# Antibody replacements against a Ruegeria excisionase-family domain

The target is an excisionase-family DNA binding domain from Ruegeria.

Target sequence: MSAPIPTPNQSSDLSVKETCRELQVSPSTVWRWLGSGELSGYKTGRVTRIDRASIDAFKARNRIQPSEASDAA

Starting antibody Fv: VH: QVQLVQSGAEVRKPGASTKVSCKASGYTFTDSVIHWVRQAPGQGLEWMGIIYPKTGKTTYAQKLQGRVTMTRDTSTSTVYMELSSLRSEDTAVYYCARMEYDPRYGITSLAYWGQGTLVTVSS VL: QSVLTQPSSVSGTPGQRVTISCSGSSSNDDLDEMNWYQQLPGTAPKLLIYGNDNRPSGVPDRFSGSKSGTSASLAISGLQSEDEADYYCAASGYSSPRWVFGGGTKLTVL

Co-folded model of the target and the binder:
């Protein structure tokens, strides 16, 4: 089964710079994740936009679980 | 340990093509990305492009678009850079470099480099 | 089109502190993430500084980086003859996955 393709939403989709700010990572990291498929987005002319849904899914996949945190040394 | 081993030096005539290989070892090939960077004699470093081995996606420097192709073979953990319609100004050492990700700060770098491949285009 | 400008050469004597500048003149791309590379003659570049001011394991602490806006600086304290090399700044930005390299600086240890 494949995940649904996100619908573009310019009011909530982020630029690369906004994505760096929200995820607290460098631009080279955002490009890495776009190229690897960890994040998804689209181009509008020369501007790259990152799908809000992919950012939310990224955060969900990387959320620290209570049981995992209690197992950490 | 991470290693990038490139194919040997080449001599080509103008108008020909060259294909340089870069074999990766010491890490899971699809977990990182490879950049290609070249350096003409006595000159600086010039970014050529990036390949994402997990997806096969590429992005090339605009000046090389249409002449450069980067591919990978996941079964041999090897990336390739092919440059066509060679000119004398393409004489350079060609490097592959592996992107390192630092999760502490969410930043990357080109921490591991191949030994370089000299491609000479005789004019 | 983004350009990183470095002095073509700098020099110092053993024990001195030298600084190599790197400044952006980009008209459109923010050049935000700075790295520094050392290249000894006949060898591949070696990462010295990433993320503006971080040293990878094995790089001596006499190498340090800083950045303010689109201007960056590599400082080498306690200069040694082995530091004679070419030094490149490189930046990543928001418009593409490209790394933009500066023109390089030849450091001569006198």
């Amino acid at each position: 089964m494949s995940a649904p393709i996100p619908t573009p939403n310019q009011s909530s989709d982020l630029s690369v710079k906004e994505t760096c700010r929200e995820l607290q990572v460098s631009p080279s990291t955002v490009w890495r994740w776009l190229g690897s498929g960890e994040l998804s987005g689209y181009k509008t002319g020369r501007v790259t936009r990152i799908d809000r849904a992919s950012i939310d899914a990224f955060k969900a996949r990387n959320r620290i679980q209570p049981s995992e945190a209690s197992d950490a040394a | 340990q991470v290693q990038l081993v490139q194919s040997g030096a080449e001599v080509r005539k103008p108008g020909a093509s060259t294909k340089v290989s870069c074999k990766a070892s010491g890490y899971t090939f699809t977990d990182s990305v490879i950049h290609w960077v070249r350096q003409a004699p006595g000159q600086g470093l010039e970014w050529m492009g990036i390949i994402y081995p997990k997806t096969g996606k590429t992005t090339y420097a605009q000046k090389l678009q249409g002449r450069v192709t980067m591919t990978r073979d996941t079964s041999t953990s090897t990336v390739y850079m092919e440059l066509s319609s060679l000119r004398s100004e393409d004489t350079a050492v060609y490097y592959c470099a592996r992107m390192e990700y630092d999760p502490r700060y969410g930043i990357t770098s080109l921490a591991y480099w191949g030994q370089g491949t000299l491609v000479t285009v005789s004019s | 089109q983004s350009v990183l400008t470095q002095p073509s050469s700098v020099s110092g004597t053993p024990g001195q502190r030298v600084t190599i500048s790197c400044s952006g003149s980009s008209s459109n791309d923010d050049l935000d993430e700075m790295n520094w590379y050392q290249q000894l003659p006949g060898t591949a570049p070696k990462l010295l500084i990433y993320g503006n001011d971080n040293r990878p394991s094995g790089v001596p602490d006499r190498f340090s980086g800083s950045k303010s806006g689109t201007s960056a600086s590599l400082a080498i304290s306690g200069l040694q003859s082995e530091d004679e090399a070419d030094y490149y700044c490189a930046a990543s930005g928001y418009s593409s996955p490209r790394w933009v390299f500066g023109g390089g600086t030849k450091l001569t240890v006198l």

Every structure and binding outcome here comes from prediction, not measurement.

## The CDR3 loops around target P27

Trial 1 makes the replacements H:G106Q/L:Y94D/L:S95F (H: and L: mark the heavy and light chains, each numbered sequentially; target residues have no prefix). In the starting design, our first incumbent, the H:G106 backbone hydrogen-bonds to S26 and T29, L:Y94 packs against V16, K17, C20 and P27, and L:S95 grazes W31. What the combination does, basically, is sharply reduce predicted binding. The variant has no reliable pose, and the three effects cannot be separated.

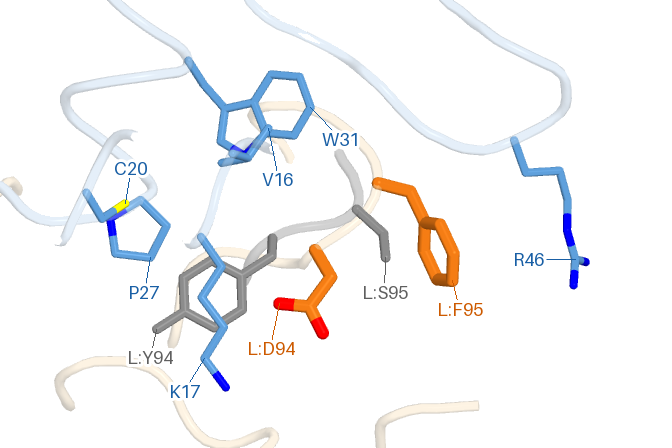
L:Y94D/L:S95F, overlaid on the incumbent's pose near V16, K17, C20, P27, W31 and R46, with old side chains gray, new ones orange and target residues blue. Here and below, any dashes link polar atoms that lie close in one sampled model; the text follows the consensus of the predictions, so the two can differ.

Trial 2 is L:Y94H alone, replacing the tyrosine that covers V16, K17, C20 and P27. Predicted binding by this variant trails the incumbent's by a wide margin. Again no dependable pose emerges. Histidine is smaller and more polar, so it probably covers this largely nonpolar patch poorly.

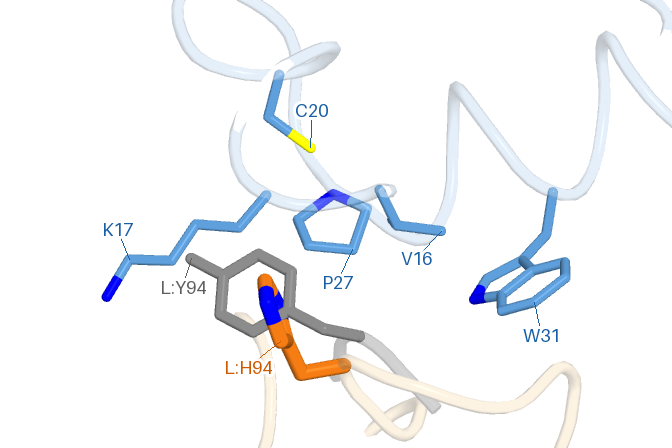
L:Y94H beside V16, K17, C20, P27 and W31.

Trial 3, L:S95P, replaces the serine at the edge of W31. For this variant, we'd expect binding to be far weaker than the incumbent's. Its placement is uncertain, and so faint an original contact hardly explains the loss. Proline restricts the backbone and removes an amide hydrogen, which may distort the loop that presents L:Y94.

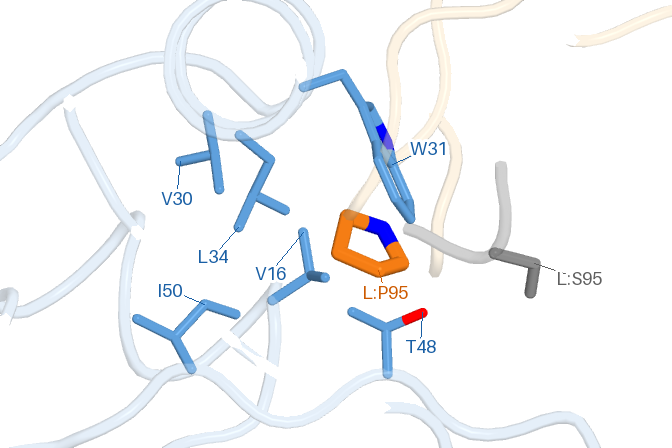
L:S95P, overlaid on the incumbent's pose, with V16, V30, W31, L34, T48 and I50.

## CDR-H3 at target R32

Trial 4 is H:M99D, where the methionine packs against R32. Grafting it onto the incumbent improves the predicted grip on the target. The aspartate forms a salt bridge with R32, and answering the arginine's charge likely explains the gain. Nearby, H:T108 trades its side-chain hydrogen bond to S28 for one to T29 and adds backbone bonds to both, while H:I107 eases off S26. This variant becomes the incumbent.

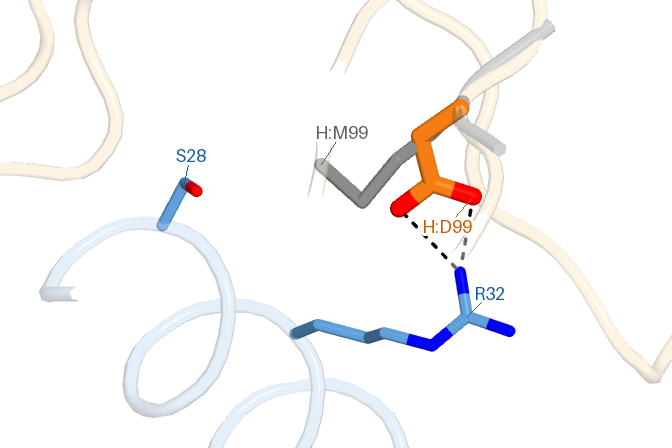
H:M99D with S28 and R32.

## The loops flanking the target's P27–S36 helix

Trial 5 combines H:D31E/H:G106W/L:G93Y. All three original residues hydrogen-bond through their backbones: H:D31 to R32, H:G106 to S26 and T29, and L:G93 to W31. For binding to the target, the set is predicted to be very harmful. H:E31 keeps its bond, and H:W106 lies against V25 and W33 but loses the bonds to S26. L:Y93 only brushes P27 and W31, and the salt bridge from H:K54 to E38 disappears. Two bulky rings in place of glycines may shift the fit, though neither is tested alone.

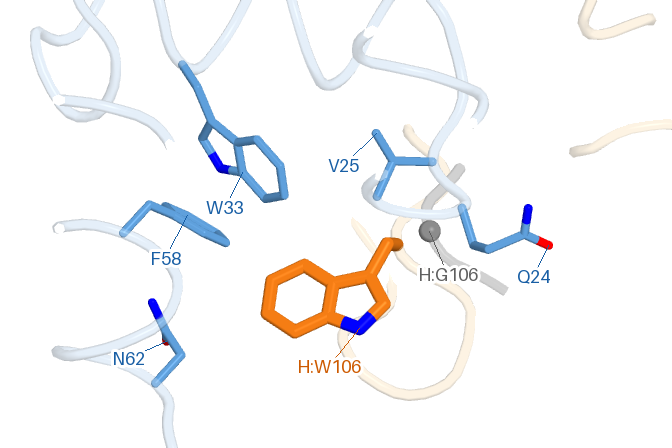
H:G106W with Q24, V25, W33, F58 and N62.

Trial 6 is H:E100Q/L:D32F/L:S96Q. H:E100 skims R32, L:D32 skims P27, and the L:S96 backbone hydrogen-bonds to W31. What these replacements do, basically, is reduce modelled binding. L:F32 now packs against P27 and the other two contacts persist, so the contacts do not explain the decline. Removing two negative charges near a helix bearing R32 is one possible cause.

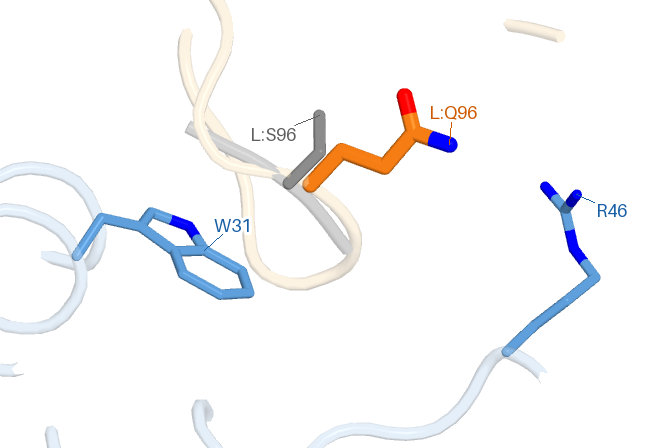
L:S96Q with W31 and R46.

Trial 7 is H:D99E/H:Y101D/L:Y94L. H:D99 holds the salt bridge to R32, H:Y101 rests on T29, R32 and W33, and L:Y94 covers the patch around C20. Computed binding by this variant falls far behind the incumbent's. No trustworthy pose is found. Losing two aromatic packing surfaces is a plausible cause, which leaves open whether glutamate could serve at H:99.

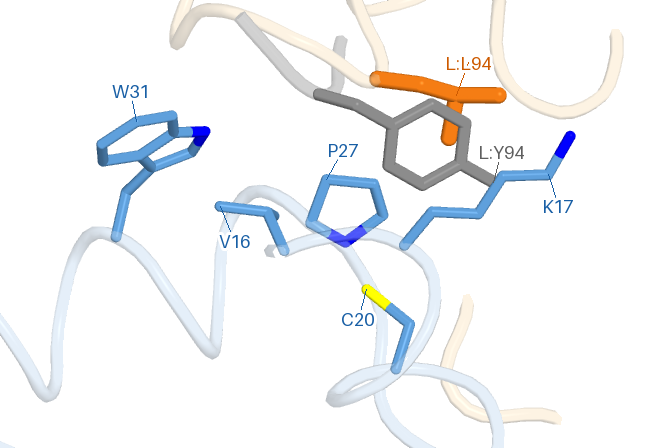
L:Y94L beside V16, K17, C20, P27 and W31.

Trial 8 is H:G106S/L:S92T/L:G93Y. The glycines make backbone bonds to S26 and T29 (H:G106) and to W31 (L:G93), while L:S92 lightly touches P27 and S28. For this variant, we'd expect much weaker binding than the incumbent's. H:S106 keeps the backbone bonds and reaches V25, and L:T92 packs against S28. However, L:Y93 again lacks the W31 bond, and H:T108 reverts to its starting arrangement. Trials 5 and 8 both add a side chain at H:106 and a tyrosine at L:93, so either could be responsible.

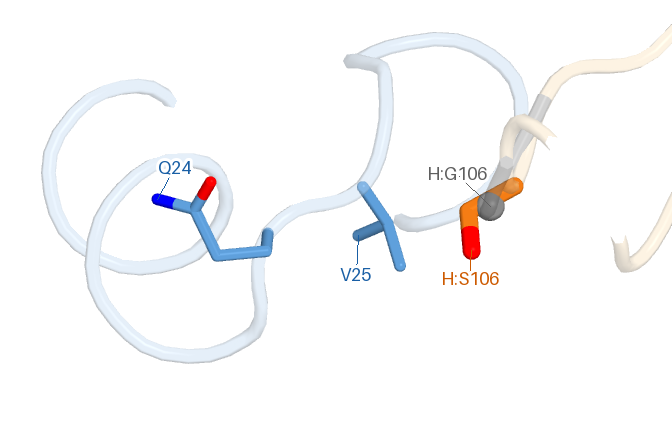
H:G106S with Q24 and V25.

## CDR-H2 and CDR-H3

Trial 9 is H:G56D/H:Y101F/H:I107L. H:G56 has no lasting target contact, H:Y101 packs against T29, R32 and W33, and H:I107 grazes S26 and T29. Grafting these onto the incumbent tightens its predicted grip. The contacts are essentially unchanged and do not account for the gain. H:F101 covers the same residues as tyrosine, suggesting that the ring matters and the hydroxyl is dispensable. No single replacement can take the credit, and all three pass into the new incumbent.

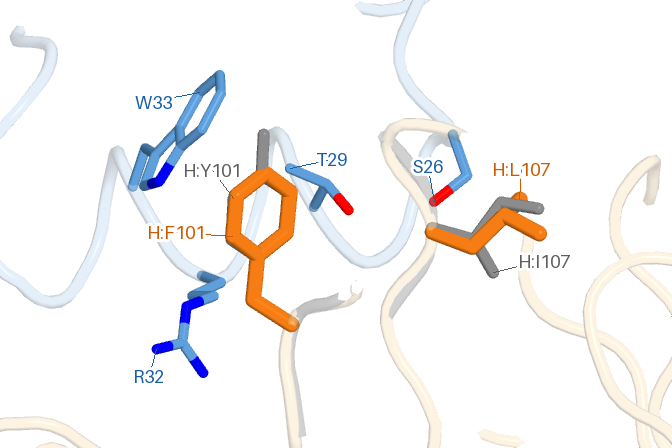
H:Y101F/H:I107L with S26, T29, R32 and W33.

## CDR-L3 and the periphery of CDR-H3

Trial 10 is L:G93L, at the glycine whose backbone bonds to W31. For binding to the target, it is predicted to be inconsequential. The leucine only skims P27 and W31, but the L:Y94 backbone picks up a bond to W31 and the L:D29 backbone one to K17. Meanwhile L:E33 loses its bond to S26, L:Y94 leaves V16, and L:W99 leaves S28. Gains and losses appear to cancel, and the incumbent stays.

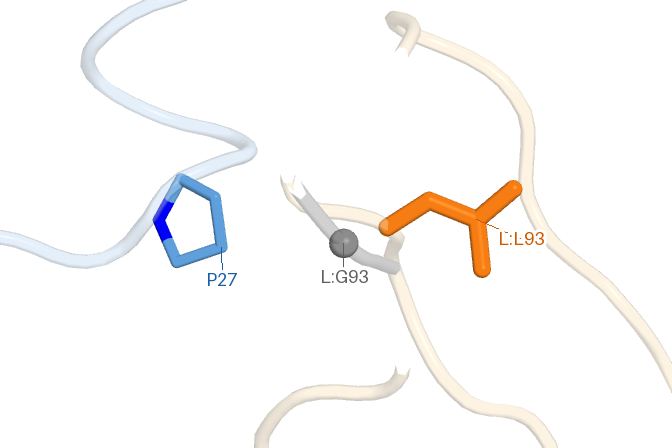
L:G93L next to P27.

Trial 11 is H:R104A/H:Y105R/L:G93L. H:R104 makes no steady contact, H:Y105 just reaches Q24, and L:G93 bonds to W31. What this set does, basically, is leave predicted binding as it was. H:A104 stays off the target, H:R105 grazes Q24, and the light chain rearranges much as in trial 10. Both heavy-chain positions seem too peripheral to matter much.

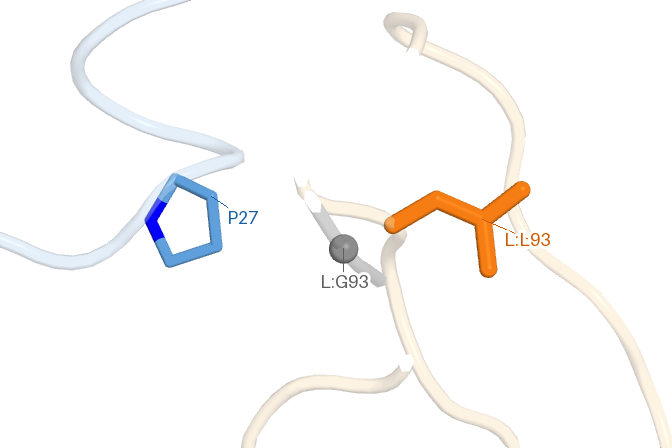
L:G93L in the trial 11 variant, next to P27.

Trial 12 is H:R104A/L:G93L/L:R98G, replacing the W31-bonded glycine and two arginines with no stable target contact. Modelled binding by this variant resembles the incumbent's. The L:D29 and L:Y94 backbone bonds reappear, perhaps offsetting the loss of the H:T108 backbone bonds to S28 and T29. Neither arginine looks necessary.

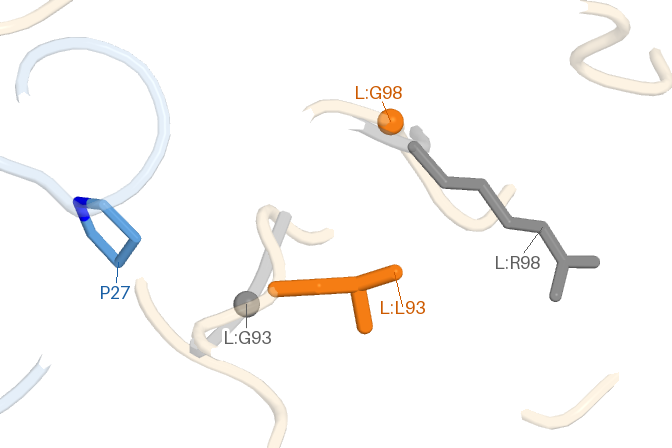
L:G93L/L:R98G with P27.

Trial 13 is H:R104A/H:A111G/L:G93L. Of the original residues, only L:G93 holds the target steadily, through W31. For this variant, we'd expect binding to be weaker than the incumbent's. The light chain shifts as in trial 11, and H:G106 also loses a hydrogen bond to S26. Since the other two replacements are tolerated together in trials 11 and 12, suspicion falls on H:A111G, which may make the base of CDR-H3 too flexible.

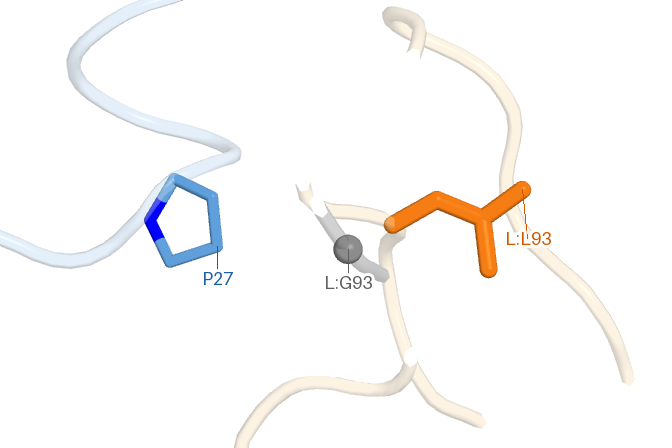
L:G93L in the trial 13 variant, next to P27.

Trial 14 is H:Y105R/L:G93L/L:R98G. H:Y105 brushes Q24, L:G93 bonds to W31, and L:R98 has no persistent contact. Grafting these onto the incumbent leaves its computed grip about the same. This time L:L93 keeps the backbone bond to W31. As in trial 12, new bonds from L:D29 and L:Y94 may balance the lost H:T108 backbone bonds.

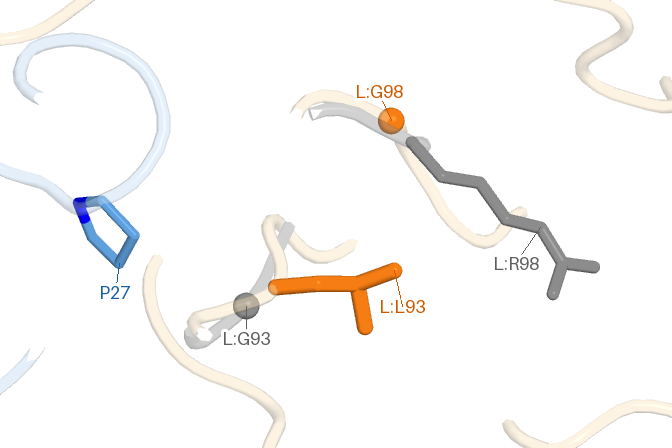
L:G93L/L:R98G in the trial 14 variant, with P27.

Trial 15 is H:R104A alone, replacing an arginine that does not engage the target. For predicted binding, it makes no real difference. The alanine makes no steady contact either, consistent with a position outside the interface, and the incumbent stays.

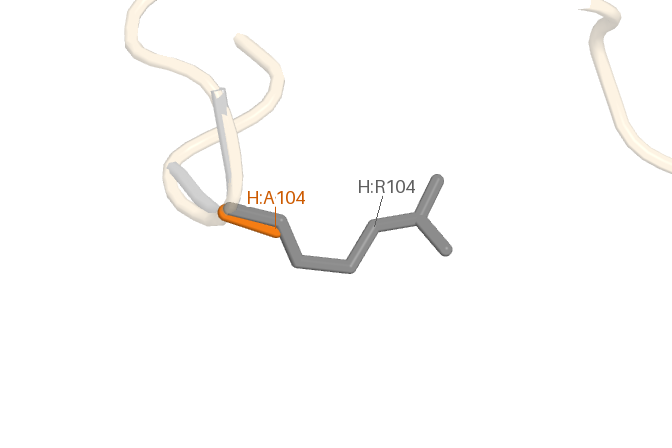
H:R104A, with no target residue near enough to be drawn.

## The whole interface

The best design is the trial 9 variant, carrying H:G56D/H:M99D/H:Y101F/H:I107L. It is predicted to bind far better than the start, with a confidently modelled interface.

Final design: VH: QVQLVQSGAEVRKPGASTKVSCKASGYTFTDSVIHWVRQAPGQGLEWMGIIYPKTDKTTYAQKLQGRVTMTRDTSTSTVYMELSSLRSEDTAVYYCARDEFDPRYGLTSLAYWGQGTLVTVSS VL: QSVLTQPSSVSGTPGQRVTISCSGSSSNDDLDEMNWYQQLPGTAPKLLIYGNDNRPSGVPDRFSGSKSGTSASLAISGLQSEDEADYYCAASGYSSPRWVFGGGTKLTVL

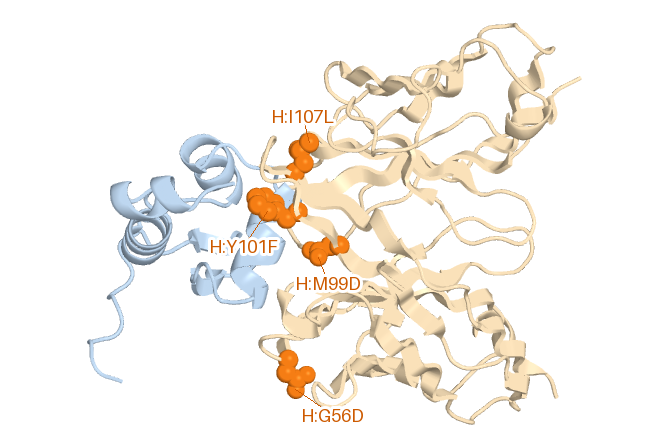
The final complex, with the target pale blue, the binder pale orange and side chains that differ from the start as orange spheres.

The predictions favor a binder that holds the P27–S36 helix with an acid at H:99 paired to R32 and an aromatic ring at H:101 across T29, R32 and W33. They also favor tyrosine at L:94 over V16, K17, C20 and P27, where even histidine fares badly.

Around these, the best model keeps hydrogen bonds from H:G106, H:T108 and L:E33 to S26, S28 and T29, and from the CDR-L3 backbone to W31. In CDR-H2, H:Y52 and H:T55 meet the helix near G35, and H:K54 pairs with E38, though none of these is varied.

The predictions argue against proline at L:95 and, less certainly because they come only in combinations, against side chains at H:106, tyrosine at L:93 and glycine at H:111. Leucine at L:93 and the replacements tried at H:104, H:105 and L:98 are tolerated without predicted gain. Extra packing does not assure improvement here, and the one gain traceable to a single replacement comes from matching the charge of R32.